The target is a sulfurtransferase TusA family protein from Phyllobacteriaceae.

Target sequence: MKTLDLKGLKCPLPVLRLRRYLRDHAKIGEQIEVMTTDPMAQLDIPHFCNEFNQKLISSSVDKDGHVFIVEKLTDTTKDE

Starting nanobody, numbered sequentially along the chain: EVQLVESGGGLVQAGGSLRLSCVASGIKSRVLFWAWYRQPPGNERDWVATIAPLYTRYADSVKGRFTVSRDNAKNTLYLQMNSLEPEDTATYYCWDFLREIWGQGTLVTVSS

This is the structural model for those sequences.
Amino acid sequence: MKTLDLKGLKCPLPVLRLRRYLRDHAKIGEQIEVMTTDPMAQLDIPHFCNEFNQKLISSSVDKDGHVFIVEKLTDTTKDE
Amino acid sequence: EVQLVESGGGLVQAGGSLRLSCVASGIKSRVLFWAWYRQPPGNERDWVATIAPLYTRYADSVKGRFTVSRDNAKNTLYLQMNSLEPEDTATYYCWDFLREIWGQGTLVTVSS
């Protein structure tokens, strides 16, 4: 499982980095661990998954922030 | 085919107000994370404001004077600029964070 270490990045930068990974590297069905510290990631990551039709598998609190598991369901690289 | 088009710029006297708009077209979903940037003549683009689904952020230089808002039904971003100062003179750009697309800009000139 790929881990995106996005601790220290201010929102919405973690969502931008996740979208770039999903666009450029991830295969459909791949699960990605996303590590964040900005408290706004609790809002941004779920909203992104919902709007861009990706699956939010889990959201948990770590010592310094939030860790998400996201599954790629659709190709998000282009709007049609 | 995705385009951002700003409008509402013009000449205004110091202390005045303007409302800028940015319309997104060519996308089937909405823009989630918008920003306004501005580029003063001969300078780099500076961040002005960000709007996300549940929060907004502002540069210190514009707090209390500028208000960012959105109309999701029209896929439109707004910037209400009050108490304008000559140092607010710039070309204002909207930005879609996730698609990484700039608008073409709208010029705001604030005269004393």

All structures are computed, and each change in binding reflects a model's prediction for that variant's interface rather than a measurement.

With L54F and R57K in CDR2 and F97D in CDR3, predicted binding improves over the starting design. F54 lies against target L43 and H47, as the leucine did. K57 keeps the hydrogen bond to the backbone of target C11 but lacks the arginine's salt bridge to target D38, and position 97 trades contact with target P12 for L16. This step cannot apportion the gain among the three substitutions, and all enter the reference, the best design so far.

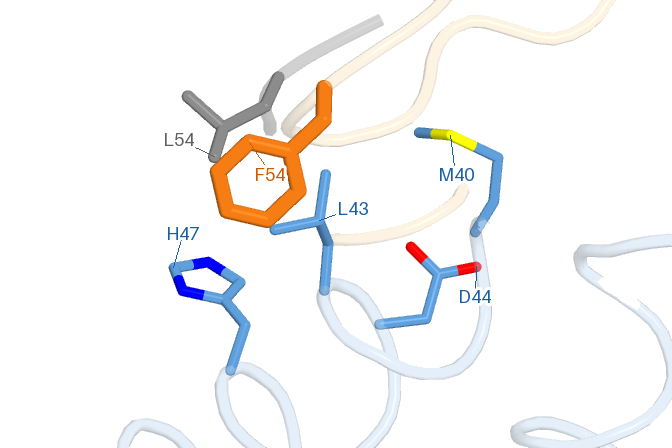
L54F beside target M40, L43, D44 and H47, with the old side chain in gray, the new one in orange and target residues in blue. In every panel, a dashed line is a polar contact in that particular model; some don't hold up in repeat predictions, and the text doesn't count them.

D97I strengthens predicted binding to the target. The aspartate rested against target L16, whereas the isoleucine meets target P12. Binder L98 and E100 regain contacts with target V15 and L16, respectively, although L98 no longer packs against target R19. A hydrocarbon side chain plausibly suits this nonpolar patch better than a carboxylate, which is costly to strip of water. I97 joins the reference.

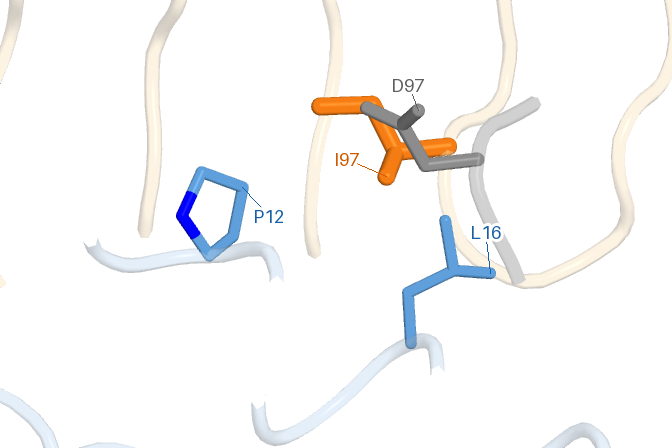
D97I with target P12 and L16.

Next to the reference, the F54L variant is predicted to bind much worse. Leucine still touches target L43 and H47, but binder F33 loses target P12 and binder K57 loses its hydrogen bond to target C11. The flat phenyl ring may fit this helix surface in a way that also seats the neighboring residues. F54 stays.

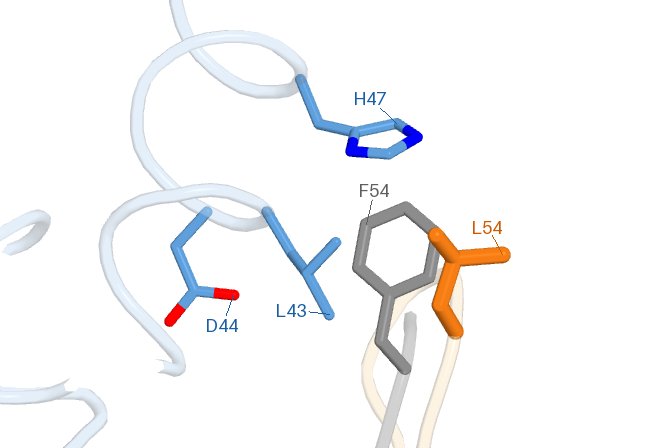
F54L with target L43, D44 and H47.

In CDR1, V31R gives what is probably a much worse binder, as modelled. The valine has no steady contact with the target, and the arginine only grazes target E51, with no salt bridge. Meanwhile, adjacent binder L32 loses its contact with target F52. A long, charged side chain here may disturb the loop, and the reference keeps V31.

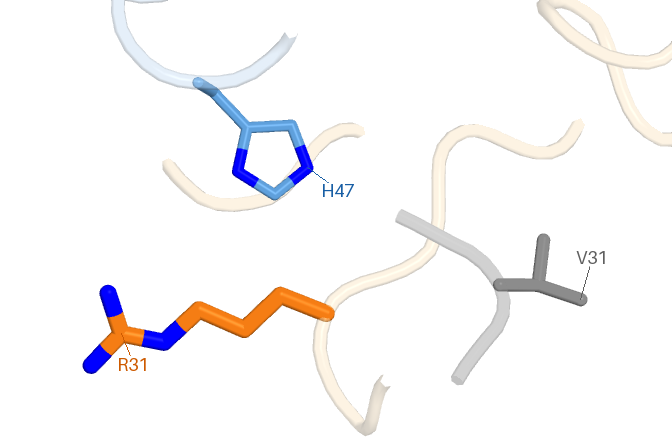
V31R near target H47, with the old binder laid onto the new pose.

With F33W, P53T and L98F, one substitution in each CDR, predicted binding weakens sharply and the pose shifts. W33 keeps target V15 and D44, gives up P12, and reaches H47, F48 and E51. T53 exchanges packing against target H47 for a hydrogen bond to E51, while F98 exchanges target L16 for packing against R19. Binder L32, F54 and Y55 lose target E51, L43 and C11, respectively. The larger rings may push the nanobody out of its seat, but no single substitution can be blamed, and none is kept.

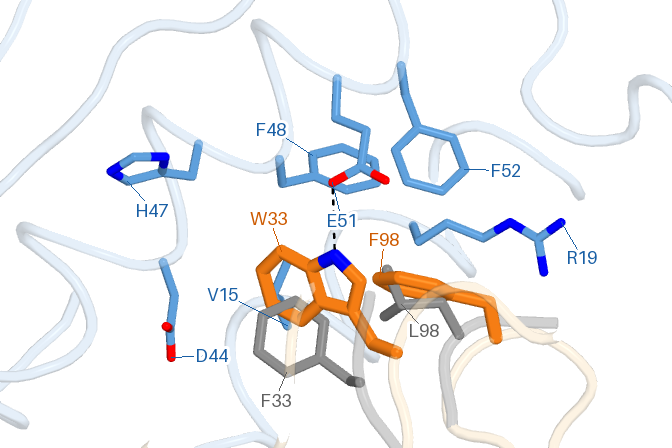
L98F and F33W with target V15, R19, D44, H47, F48, E51 and F52.

R99I leaves predicted binding to the target essentially unchanged. This CDR3 position gives up a salt bridge to D79, near the target's C-terminus, and instead packs against target F52. Either the two interactions are of similar value or neither contributes much. The reference retains R99.

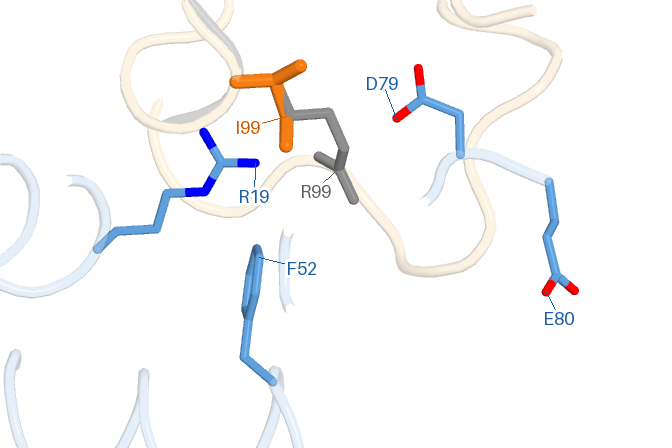
R99I with target R19, F52, D79 and E80.

Compared with the reference, the S29L variant binds the target better in the model. The CDR1 serine hydrogen-bonds to target D79; the leucine lies against both D79 and F52. Covering an aromatic side chain on the target helix is likely worth more than a small polar contact for which water can compete. L29 is carried forward.

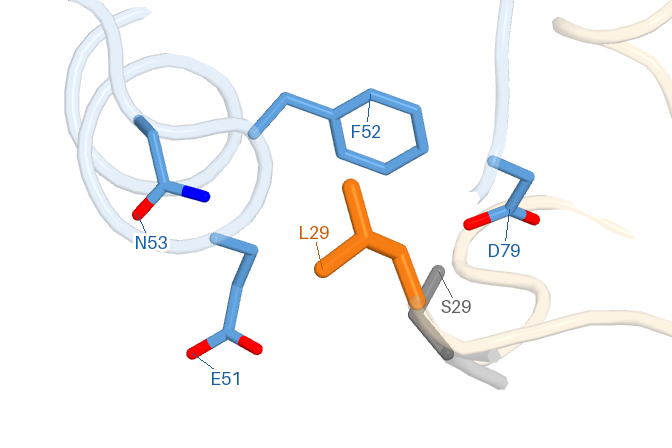
S29L with target E51, F52, N53 and D79.

At the end of CDR3, E100Y yields a design expected to bind much worse. Tyrosine preserves the contact with target L16 but forfeits the glutamate's salt bridges to target R20 and R23. A neutral ring cannot balance these two positive charges on one face of a helix, which probably accounts for the loss. E100 is retained.

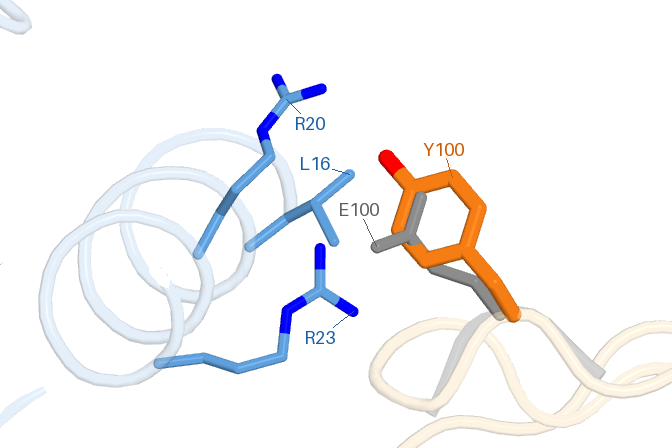
E100Y with target L16, R20 and R23.

With L29S, F54L and I97F, which restore three starting residues, computed binding falls steeply. S29 returns to its hydrogen bond with target D79 and leaves F52. L54 keeps target L43 and H47, while neighboring binder Y55 loses target C11. F97 spreads across target P12, L13 and L16, yet this broader contact does not rescue the variant. The first two changes each go against an earlier single-substitution result, so the drop says little about F97 itself. The reference is unchanged.

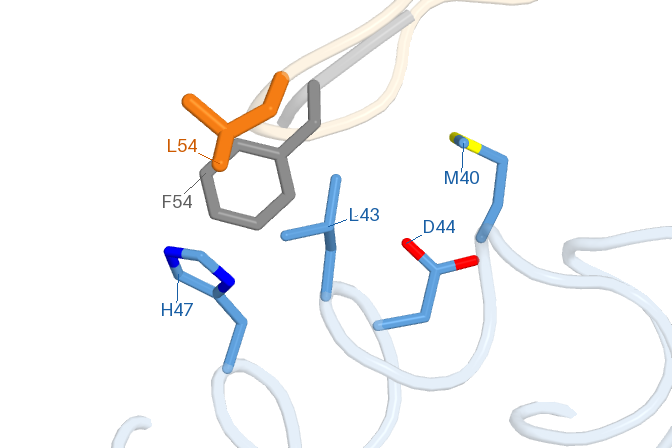
F54L with target M40, L43, D44 and H47.

F54A weakens predicted binding to the target. Alanine still reaches target L43 but not H47, consistent with a useful contact between the phenylalanine and histidine rings. The penalty is smaller than with leucine, which touches both residues, so lost contacts alone do not explain the order. The substitution is not adopted.

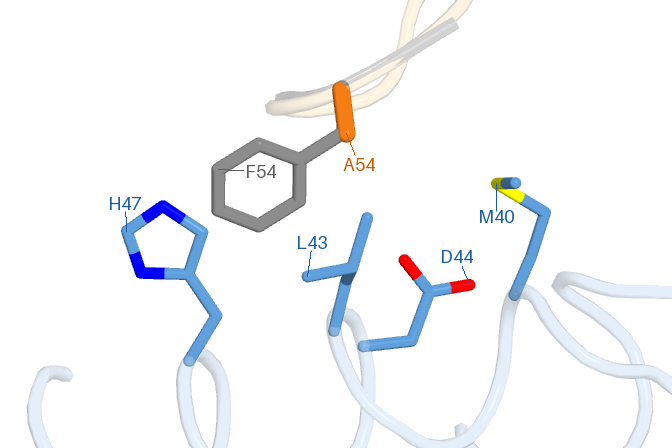
F54A with target M40, L43, D44 and H47.

Against the reference, the F54I variant is modelled as binding far worse. Isoleucine contacts target L43 but misses H47, and binder K57 again loses its hydrogen bond to the backbone of target C11. Hydrophobicity alone appears insufficient at position 54: both branched side chains fare worse than alanine, perhaps because they fit awkwardly where a flat ring lies well. F54 remains.

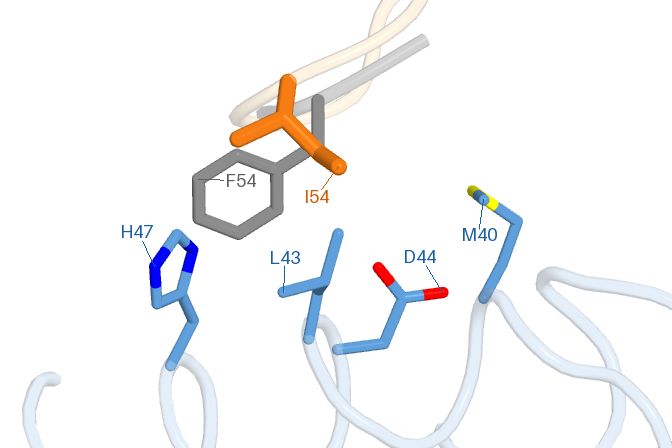
F54I with target M40, L43, D44 and H47.

Across CDR1 and CDR3, L29Y, F33K and L98I together make what is probably a far worse binder, by prediction. The model cannot place this variant reliably, so its contacts are unknown. In the reference, L29 covers target F52 and D79, F33 lies on target P12, V15 and D44, and L98 nestles among target V15, L16, F48 and F52. Altering all three may disrupt much of the hydrophobic interface, but their effects cannot be separated. None is kept.

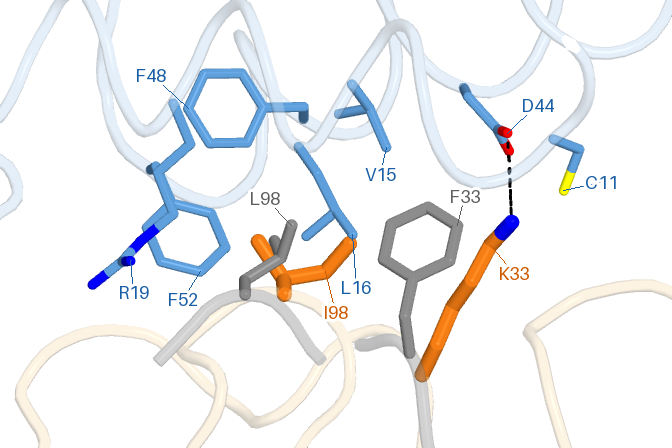
L98I and F33K with target C11, V15, L16, R19, D44, F48 and F52.

With P53S in CDR2, predicted binding drops markedly. Serine touches target H47, as proline does, and adds a hydrogen bond to it, but binder F33 loses target P12. Proline restricts the backbone and may hold CDR2 in a shape that matters more than the added bond. P53 stays.

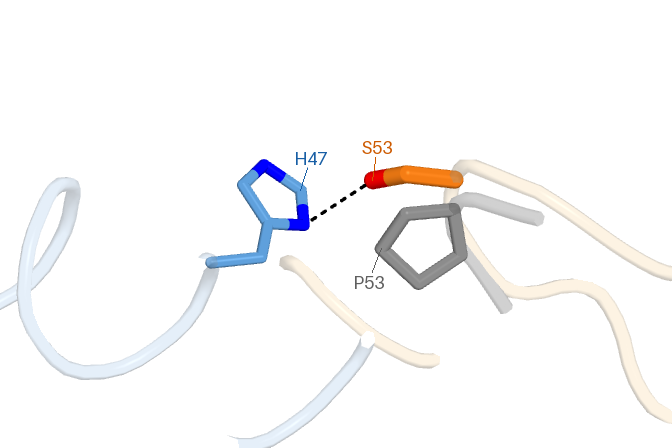
P53S with target H47.

P53T greatly weakens modelled binding to the target. Threonine also packs against target H47 and hydrogen-bonds to it, and this time binder Y55 loses its packing against target D44. Both hydroxyl side chains thus gain a bond while a contact elsewhere is lost, which supports a structural role for the proline. The reference again keeps P53.

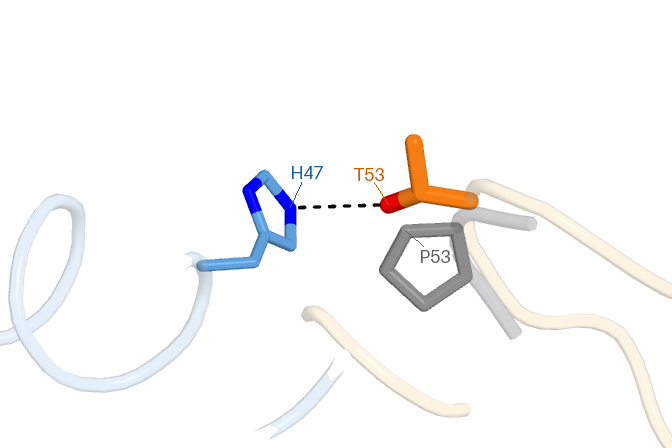
P53T with target H47.

Next to the reference, the variant carrying R30D, L32W and F33K in CDR1 is predicted to bind far worse. No dependable pose emerges. In the reference, R30 only brushes target E51 and F52, L32 packs against both, and F33 covers target P12 and V15. An acid near target E51, added bulk at position 32 and a charge replacing the ring at position 33 could each contribute. All three are discarded.

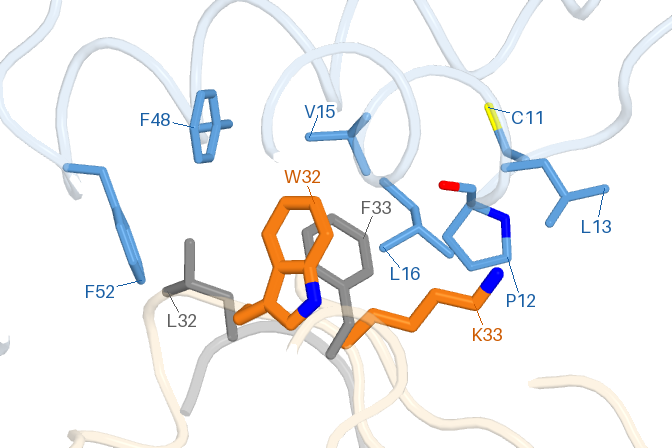
L32W and F33K with target C11, P12, L13, V15, L16, F48 and F52, the variant laid onto the earlier design's pose.

In CDR1, F33N alone produces a design expected to bind far worse. The phenylalanine rests on target P12, V15 and D44, whereas the asparagine variant has no well-defined position on the target. A small polar amide presumably cannot cover this largely nonpolar surface. F33 is retained.

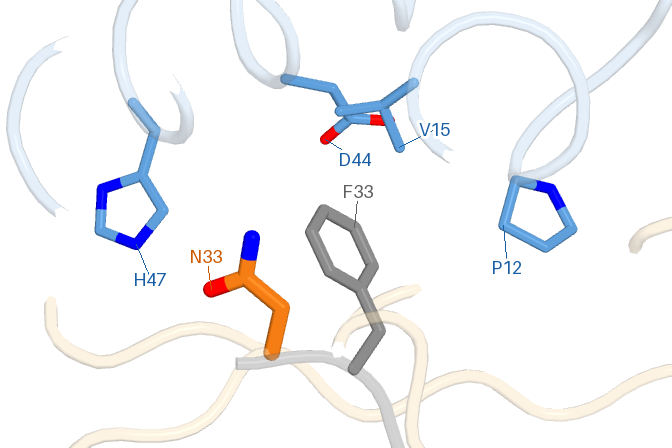
F33N with target P12, V15, D44 and H47.

With F33P, predicted binding likewise weakens severely, and the pose is too uncertain to assign contacts. Proline is nonpolar but lacks the reach of the phenyl ring toward target P12, V15 and D44, and it may also distort the backbone. Together with the asparagine result, this suggests that F33 anchors the interface. The reference stands.

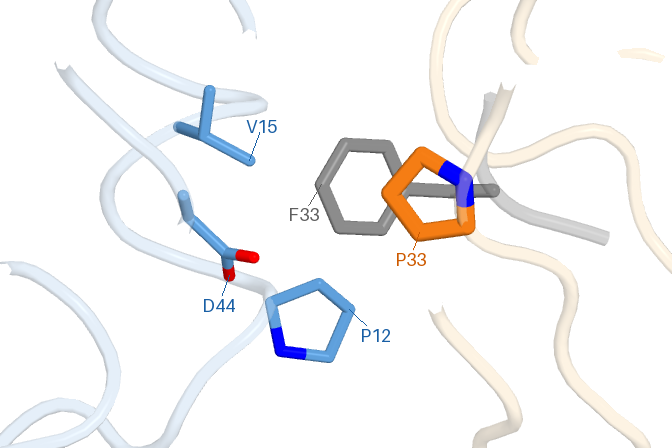
F33P with target P12, V15 and D44.

The best design overall is the S29L variant, which differs from the start by S29L, L54F, R57K and F97I. It is predicted to bind far better than the starting nanobody, with a confidently modelled interface.

Final sequence: EVQLVESGGGLVQAGGSLRLSCVASGIKLRVLFWAWYRQPPGNERDWVATIAPFYTKYADSVKGRFTVSRDNAKNTLYLQMNSLEPEDTATYYCWDILREIWGQGTLVTVSS

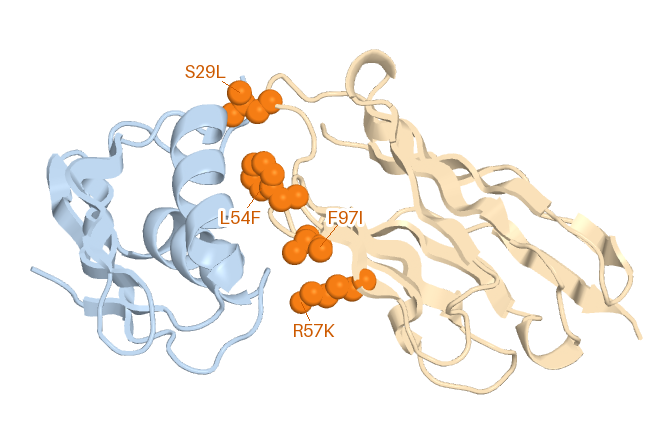
The final complex, with the target in pale blue, the binder in pale orange and side chains that differ from the start as orange spheres.

The predictions favor a binder that covers this target's nonpolar surface with well-fitted hydrophobic side chains. They call for phenylalanine at position 33, over target P12 and V15, and at position 54, against target L43 and H47. Leucine at 29 is preferred to serine beside target F52, and isoleucine at 97 to aspartate near target P12. Binder L32 and L98 complete the packing around target F52, and Y55 and K57 hydrogen-bond to target D44 and the C11 backbone, though none of these four is tested alone. The charge with the clearest support is binder E100, facing target R20 and R23, whereas the salt bridge from R99 appears replaceable.

The predictions disfavor removing the ring at 33, placing aliphatic residues at 54, neutralizing position 100 with tyrosine, and putting arginine at 31. They also favor keeping proline at 53 over trading it for a hydrogen bond to target H47.